# Mutating a minibinder against a Robinsoniella DUF1653 protein

The target was a DUF1653 domain-containing protein from Robinsoniella: MRGLLSREIEQYGFICHCTEKDEMYYLTTGKTTTLYIIGSAEPHDEYEDEEEFYYTFFKEKRWQENAEIETYADHLDLLQMAERVHKYMANRARYVTTLKNMELRKQQKERMRYDK

The starting binder was: SEERRRQRELYRRIARFLRRYAREHPDGLITEEFYEALMEEVKRVVRELLRPIGAPRNAVLAAQFRAFAGFRELVERYGIEGAAREAERLERAV

Predicted starting complex, target first:
Amino acid sequence: MRGLLSREIEQYGFICHCTEKDEMYYLTTGKTTTLYIIGSAEPHDEYEDEEEFYYTFFKEKRWQENAEIETYADHLDLLQMAERVHKYMANRARYVTTLKNMELRKQQKERMRYDK
Amino acid sequence: SEERRRQRELYRRIARFLRRYAREHPDGLITEEFYEALMEEVKRVVRELLRPIGAPRNAVLAAQFRAFAGFRELVERYGIEGAAREAERLERAV
Repeated sequence: MRGLLSREIEQYGFICHCTEKDEMYYLTTGKTTTLYIIGSAEPHDEYEDEEEFYYTFFKEKRWQENAEIETYADHLDLLQMAERVHKYMANRARYVTTLKNMELRKQQKERMRYDK
Repeated sequence: SEERRRQRELYRRIARFLRRYAREHPDGLITEEFYEALMEEVKRVVRELLRPIGAPRNAVLAAQFRAFAGFRELVERYGIEGAAREAERLERAV
């Protein structure tokens, strides 16, 4: 399924569902948390017979019958959306790396008892 | 609950769409045209179910996407008519 943003974000593991008029990407990042990137063609106000793709980038947390939405960006074009998601994923990678290094450091201390 | 009622209605309406589409396209091919039609129907149904409760735009978009992804998976697994039967089963299970 073709999506204009697909090549830029497939490295992150987004699931893509795209049609002619809609680009829909999601990534489950936690038990209750999902990232969404949703783009659609909308009529151009100035040129009625033209359509432009605009993206919204948001996170949804769902539990039971509750949901919370946190919008990270809205009304972005393709390049802006690609830059924004790369920035988000880079920040997330730094956080995850920090937590993982803390866990590895703890494991290293435990294993030093066995090196002899 | 009202969310469960809406979920059952979603399954019912999409199953009806899938059966109608299968009748109109007896070769059973899963085409780009089919996915566009499915997306449009899912968008319409979800909007109609969530509009009365005043759901925010991004909540509607998320619900539409979740629904489309779920029905797409059913179609890819069972074919168009099989997905209709599975959607009917899921309606009863809600």

All structures and binding outcomes described here were computed, not measured.

Candidate 1. The binder received p.Glu40Met + p.Arg57Gln, and predicted binding hardly changed, so the starting design remained the baseline. In helix 2, Met40 removed an acid from beside target Asp22, while in helix 3, Gln57 gave up a salt bridge to target Glu42. Neither new side chain found a lasting partner, and the relief of repulsion may have offset the lost attraction.

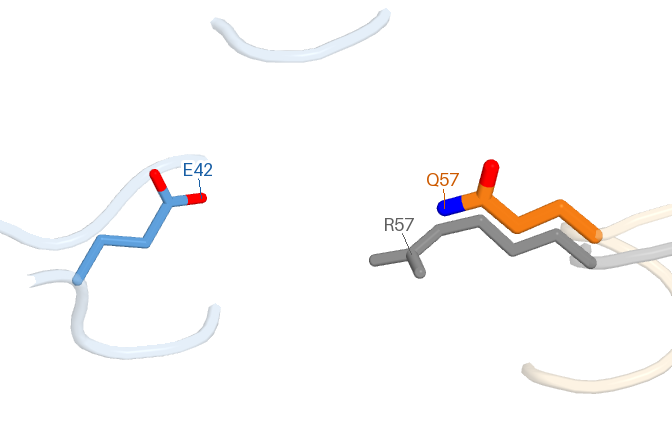
Binder p.Arg57Gln near target Glu42, with the old side chain gray, the new one orange and the target residue blue. Throughout, dashed lines are the polar contacts of just the one model drawn; the text counts only contacts that most of the models share.

Candidate 2. With p.Tyr35Lys + p.Ala62Asp, the modelled interface was far worse than the baseline's, and the binder could not be placed reliably. Tyr35 in helix 2 had only grazed target Thr19, whereas Ala62 in helix 3 had rested against target Tyr36 and Phe58. Burying a carboxylate against those rings would probably be costly, though the two mutations were not separated.

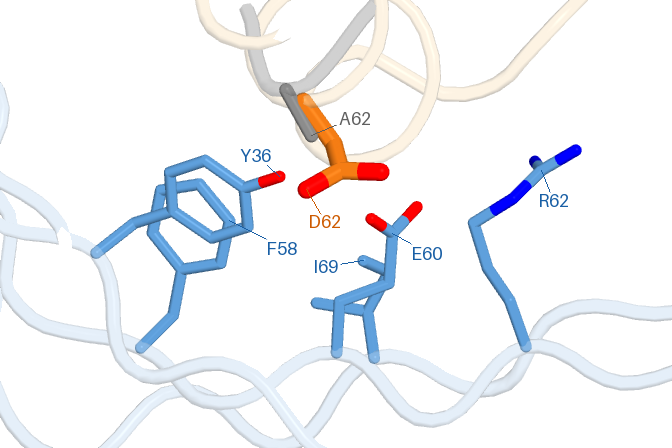
Binder p.Ala62Asp, superposed on the baseline pose, with target Tyr36, Phe58 and Glu60.

Candidate 3. The predicted effect of p.Met39Leu + p.Ala62Asn was a steep fall in target engagement, with no dependable binding mode. Met39 in helix 2 had lain across target Thr19, Asp22 and Met24. Branched leucine might not reproduce that fit, and asparagine brought a larger, polar group to the spot where alanine had met the target's aromatic rings. Either could have been responsible.

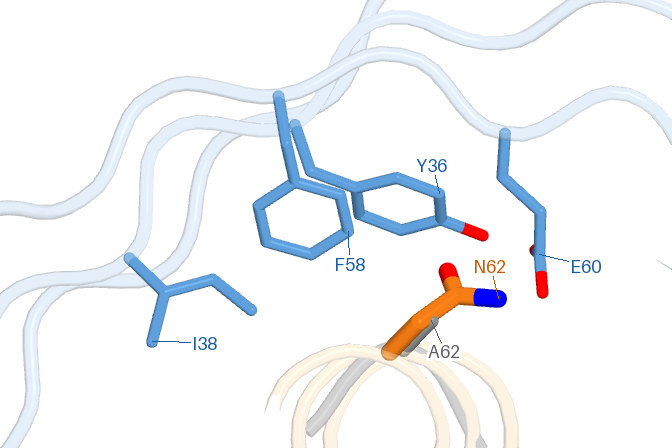
Binder p.Ala62Asn, overlaid on the baseline pose, with target Tyr36, Ile38 and Phe58.

Candidate 4. Evaluating p.Lys43His suggested much poorer binding, and the binder's position became uncertain. Lys43 in helix 2 had both leaned on target Asp22 and formed a salt bridge with it. Histidine is shorter and mostly uncharged at neutral pH, so this single mutation pointed to a need for lysine's reach, its charge or both.

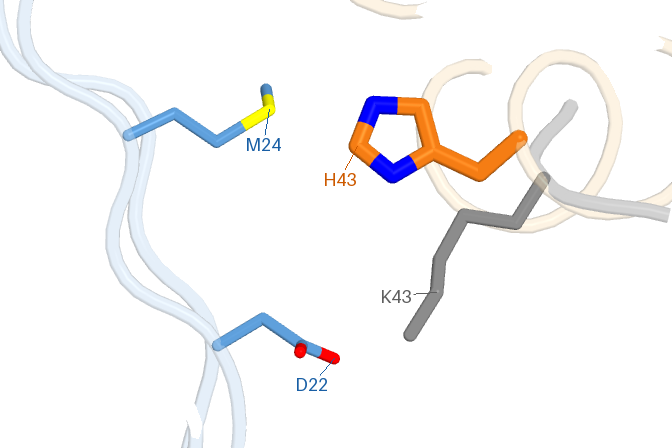
Binder p.Lys43His beside target Asp22 and Met24.

Candidate 5. Our model suggested that p.Ala59Met + p.Arg66Lys, both in helix 3, left recognition about the same, and the pair was not kept. Met59 turned a glancing contact with target Ile69 into fuller packing. Lys66 preserved the salt bridge to target Glu60 and stopped pressing on target Arg62, although the two positive charges stayed close. Binder Phe65 and Phe68 lost contact with target Tyr25 and His17, respectively, perhaps cancelling any gain.

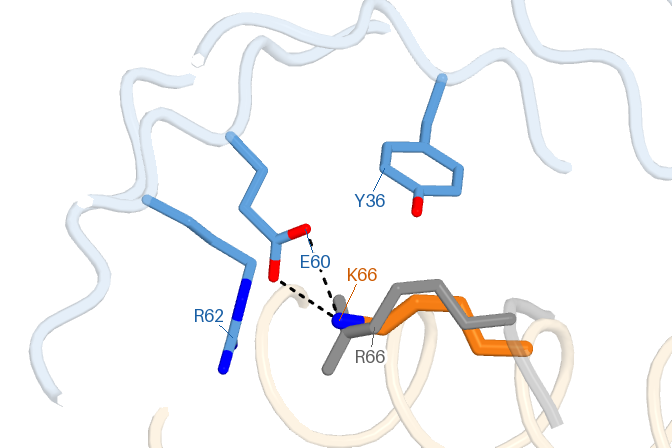
Binder p.Arg66Lys with target Tyr36, Glu60 and Arg62.

Candidate 6. A single mutation, p.Ala62Val, was made, and predicted binding declined. No trustworthy arrangement of the complex emerged. Valine is nonpolar like alanine, so the likely difficulty was shape: its branched side chain may have been too bulky where helix 3 approached target Tyr36 and Phe58.

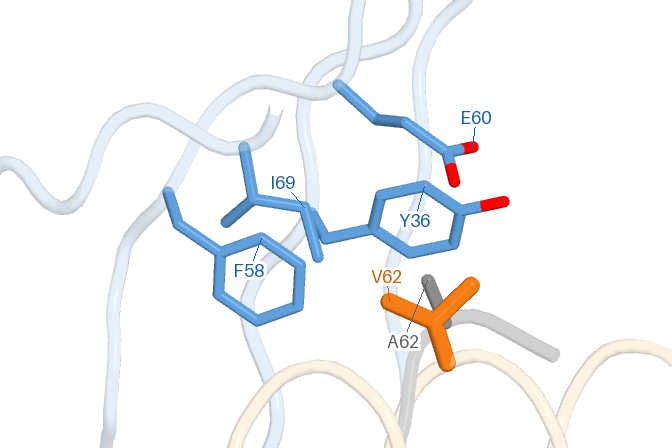
Binder p.Ala62Val with target Tyr36, Phe58, Glu60 and Ile69.

Candidate 7. The interface computed for p.Lys43His + p.Phe68Trp fell far below the baseline's, with no well-defined placement. Phe68 in helix 3 had rested on target His17, and tryptophan would need more room there. However, the same replacement of Lys43, the partner of target Asp22, had already been very damaging alone, so little could be concluded about tryptophan.

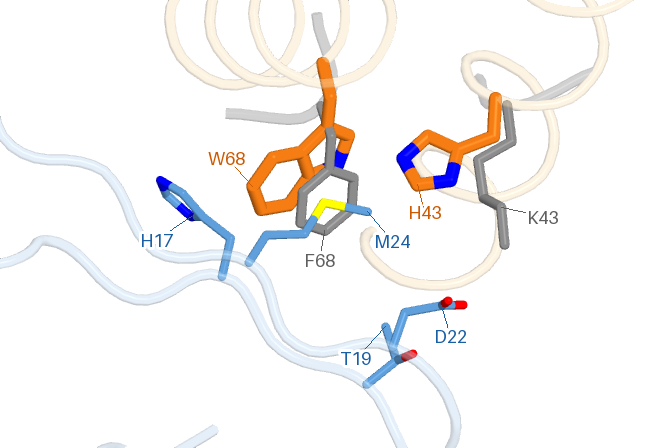
Binder p.Lys43His + p.Phe68Trp with target His17, Thr19, Asp22 and Met24.

Candidate 8. With p.Tyr35Gln + p.Arg66Tyr, predicted engagement was greatly reduced, and the geometry of the complex was unresolved. Tyrosine could not supply the positive charge that Arg66 had offered target Glu60. That was a plausible cause, but losing the binder's Tyr35 ring could also have mattered, despite its marginal contact with target Thr19.

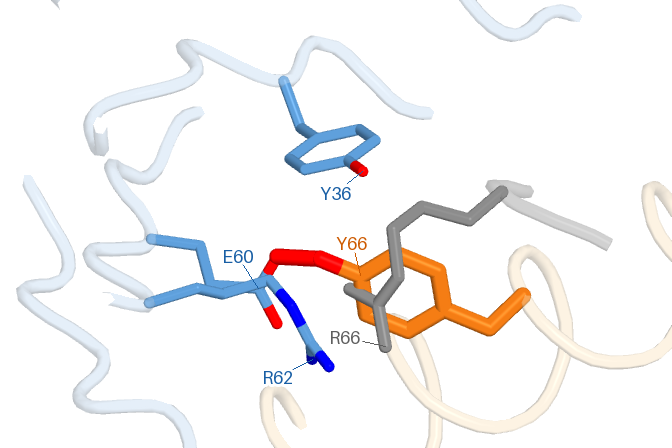
Binder p.Arg66Tyr with target Tyr36, Glu60 and Arg62.

Candidate 9. Modelling p.Ile30Val + p.Gln64Arg suggested better binding, and this became the baseline. Loop position 30 had no persistent target contact before or after. In helix 3, the unengaged Gln64 became a longer, positive arginine that paired with target Glu42, while binder Arg57 lost its bridge to that acid. Binder Glu36 also gained a hydrogen bond to the backbone of target Glu20, and binder Phe68 reached target Thr19. The new salt bridge was an attractive explanation, but it was not tested alone.

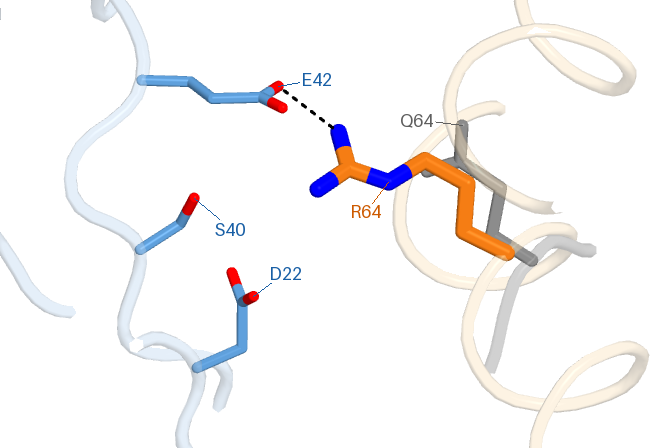
Binder p.Gln64Arg with target Asp22, Ser40 and Glu42.

Candidate 10. Our model suggested that p.Phe68Tyr + p.Arg72Thr hindered recognition. Tyr68 retained the phenylalanine's contacts with target His17 and Met24 but lost target Thr19, possibly because the added hydroxyl fitted poorly. Further along helix 3, Arg72 had brushed target Met1, His17 and Cys18, of which the shorter threonine skimmed only His17. Both positions thus covered less of the target.

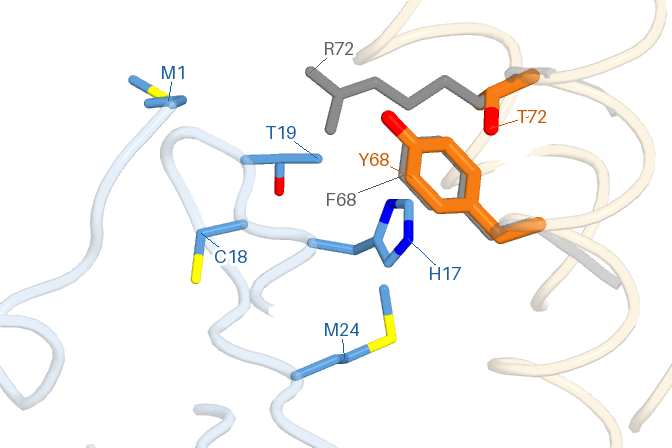
Binder p.Phe68Tyr + p.Arg72Thr with target Met1, His17, Cys18, Thr19 and Met24.

Candidate 11. The binder was given p.Asp27Ser, with essentially no change in predicted binding, and the baseline stood. Neither side chain at this loop position engaged the target consistently, which probably explained why removing the charge mattered so little.

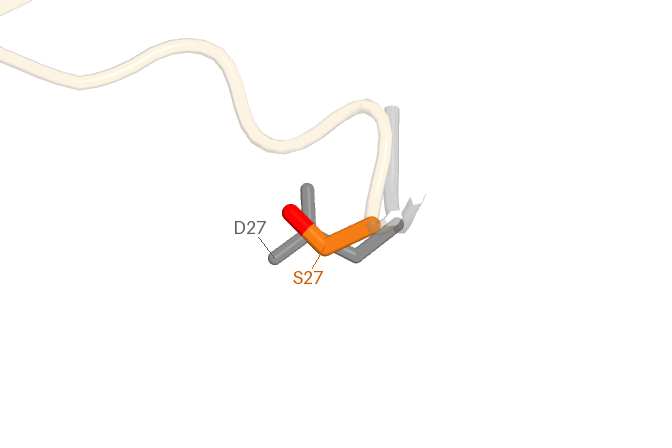
Binder p.Asp27Ser, with no target residue near enough to show.

Candidate 12. The predicted interface for p.Tyr11Arg + p.Phe65Val was better than the baseline's, and both were carried forward. Position 11 in helix 1 had no stable target partner in either form. Phe65 in helix 3 had contacted target His17, Met24, Tyr25, Tyr26 and Tyr36; valine gave up His17 and Tyr25, kept the others and added target Ile38. A smaller hydrophobic group may have seated the helix better on the target's strands, although Arg11 could have helped indirectly. Binder Arg4 gained a salt bridge to target Glu65, binder Arg57 a hydrogen bond to target His44, and binder Asn58 contact with target Ile69, while binder Phe68 left target Thr19.

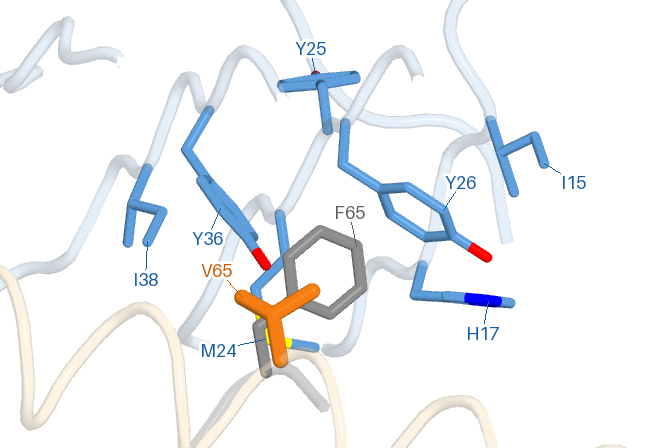
Binder p.Phe65Val with target His17, Met24, Tyr25, Tyr26, Tyr36 and Ile38.

Candidate 13. On this new baseline, p.Asp27Ser gave comparable predicted engagement and was not retained. The loop residue again lacked a regular target contact. Binder Arg57 exchanged its hydrogen bond and packing with target His44 for a salt bridge to target Glu42, suggesting two arrangements of similar value.

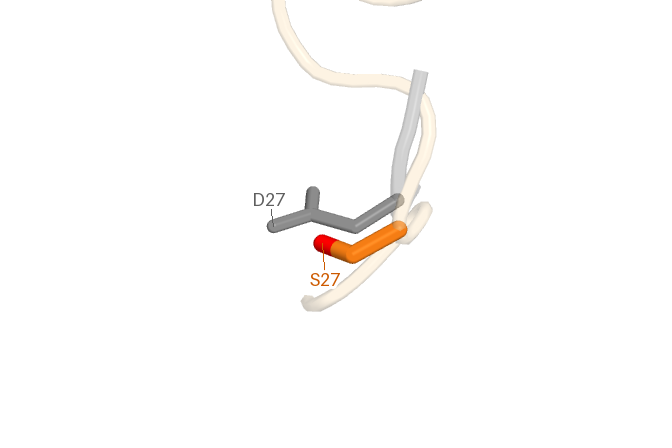
The binder's p.Asp27Ser site, too far from the target for any of its residues to appear.

Candidate 14. Calculations on p.Glu3Ala + p.Phe68Met suggested roughly unchanged binding, leaving the baseline in place. Ala3 in helix 1 gave up a salt bridge to target Arg62. Met68 held on to target His17 but not target Met24, and binder Arg57 lost its hydrogen bond to target His44. The contacts did not explain why these losses were tolerated.

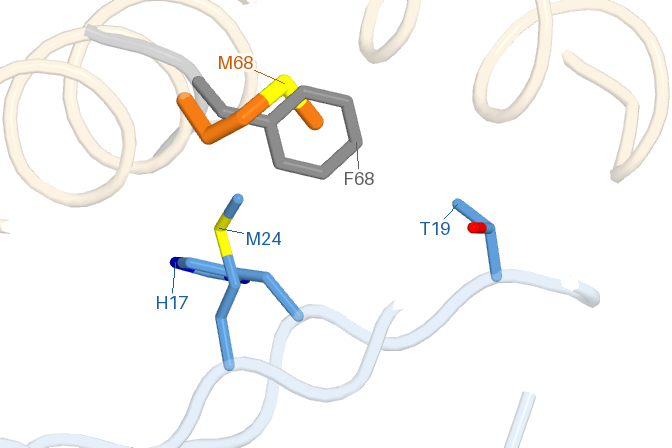
Binder p.Phe68Met with target His17, Thr19 and Met24.

Candidate 15. Our model suggested that p.Leu50Gly + p.Arg66Lys enhanced recognition, and the pair entered the baseline. Lys66 again kept the bridge to target Glu60 without packing against target Arg62. Since it had brought no net gain in candidate 5, Gly50 may have contributed by loosening its loop, although neither residue at that position held a target contact. Binder Lys43 now lay against target Glu42 and binder Pro56 against target Ile69. Binder Asn58 traded its own Ile69 contact for a hydrogen bond to target Thr56, while binder Glu3 and Leu61 parted from target Arg62 and Ile38, respectively.

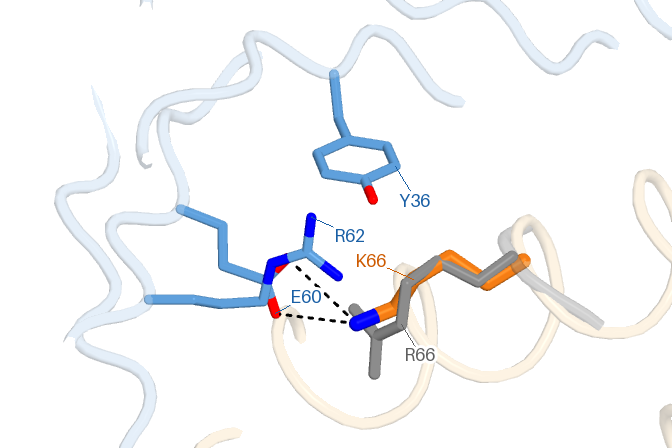
Binder p.Arg66Lys among target Tyr36, Glu60 and Arg62.

Candidate 16. The mutation p.Pro56Arg was introduced, and predicted binding dropped sharply. Proline, in the loop before helix 3, had rested on target Ile69, whereas arginine found no settled partner. Losing both that nonpolar contact and proline's backbone restraint may have shifted the binder. Its Arg4 and Lys43 lost their links to target Glu65 and Glu42, respectively. New contacts from binder Arg57 to target Asp74, and from binder Leu61 to target Ile38 and Phe58, did not compensate.

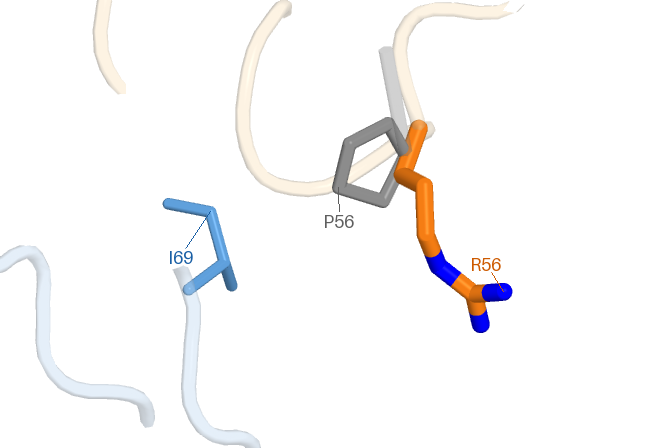
Binder p.Pro56Arg beside target Ile69.

Candidate 17. With p.Glu36Asp, the computed interface was better than the baseline's, and the mutation was adopted. The shorter acid in helix 2 kept its packing and backbone hydrogen bond with target Glu20 but no longer lay on target Thr19. The two acids remained close, so charge relief was not an evident cause. Shortening may instead have let the helices settle: binder Lys43 and Arg72 gained packing against target Asp22 and His17, respectively, and binder Ala69 moved from target His17 to Tyr26.

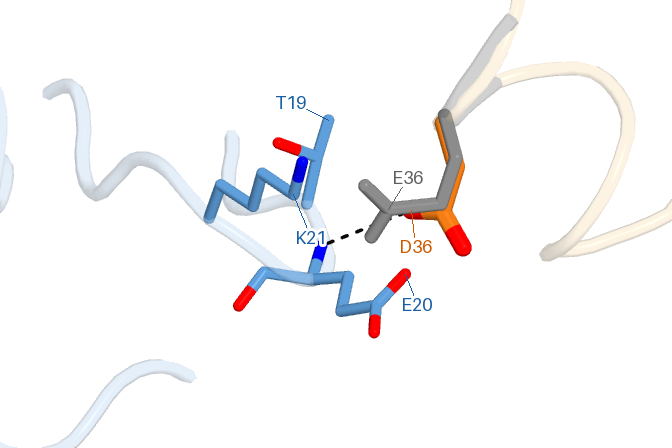
Binder p.Glu36Asp with target Thr19, Glu20 and Lys21.

Candidate 18. The predicted effect of p.Lys66Arg + p.Arg72Lys on engagement was negligible, and the baseline was retained. Arg66 maintained the bridge to target Glu60 and resumed contact with target Arg62, while Lys72 lay on target His17 as arginine had. Binder Ala69 regained target His17, and binder Arg57 lost its packing with target His44. The two long, basic side chains appeared largely interchangeable here.

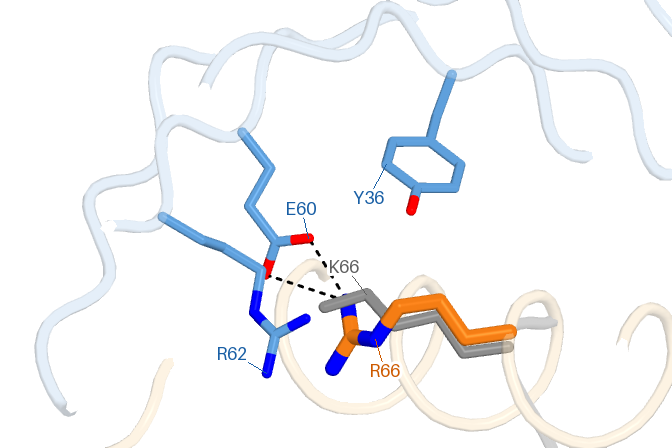
Binder p.Lys66Arg with target Tyr36, Glu60 and Arg62.

Candidate 19. Modelling p.Pro56Glu + p.Ala62Asn suggested far poorer binding, with no credible placement on the target. The pair removed both the proline against target Ile69 and the alanine against target Tyr36 and Phe58. Polar replacements probably suited neither nonpolar patch, and each position had already been sensitive to a different single mutation.

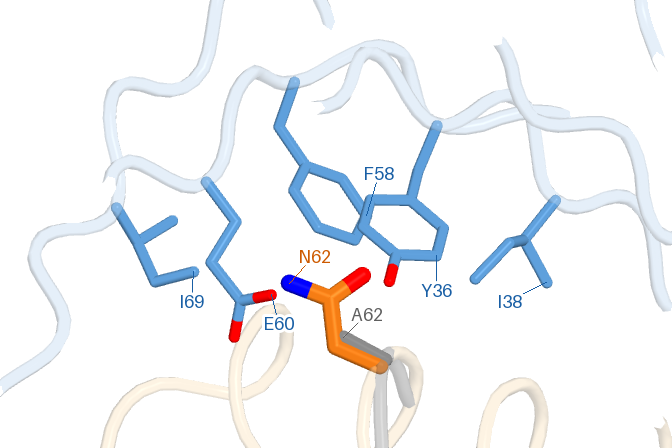
Binder p.Ala62Asn, superposed on the baseline pose, with target Tyr36, Ile38, Phe58 and Ile69.

The best design overall was candidate 17, predicted to bind far better than the start and modelled with a confident interface. It carried p.Tyr11Arg + p.Ile30Val + p.Glu36Asp + p.Leu50Gly + p.Gln64Arg + p.Phe65Val + p.Arg66Lys.

Its sequence was: SEERRRQRELRRRIARFLRRYAREHPDGLVTEEFYDALMEEVKRVVRELGRPIGAPRNAVLAARVKAFAGFRELVERYGIEGAAREAERLERAV

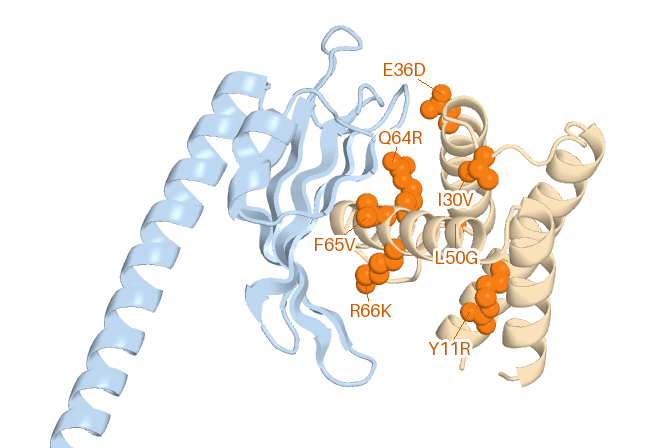
The whole final complex, with the target pale blue, the binder pale orange and side chains that differ from the start as orange spheres.

The predictions favored compact, nonpolar side chains where the binder crossed the target's strands: Ala62 against target Tyr36 and Phe58, Pro56 against target Ile69, and Val65 against target Met24, Tyr26, Tyr36 and Ile38. Alongside these, binder Asn58 hydrogen-bonded to target Thr56 and Thr71, and binder Phe68 covered target His17, Thr19 and Met24.

Around that core, they favored long, positive side chains facing the target's acids: Lys43 for target Asp22, Arg64 for target Glu42, and lysine or arginine at 66 for target Glu60. At binder position 36, aspartate was preferred to glutamate beside the backbone of target Glu20. The support for Arg64 and Val65 was less direct, since each arrived with a second mutation.

The clearest changes to avoid, according to the predictions, were enlarging binder Ala62, replacing Pro56 with a charged residue and exchanging Lys43 for histidine. Paired mutations also suggested caution in removing the binder's positive charge at 66 or its tyrosine at 35.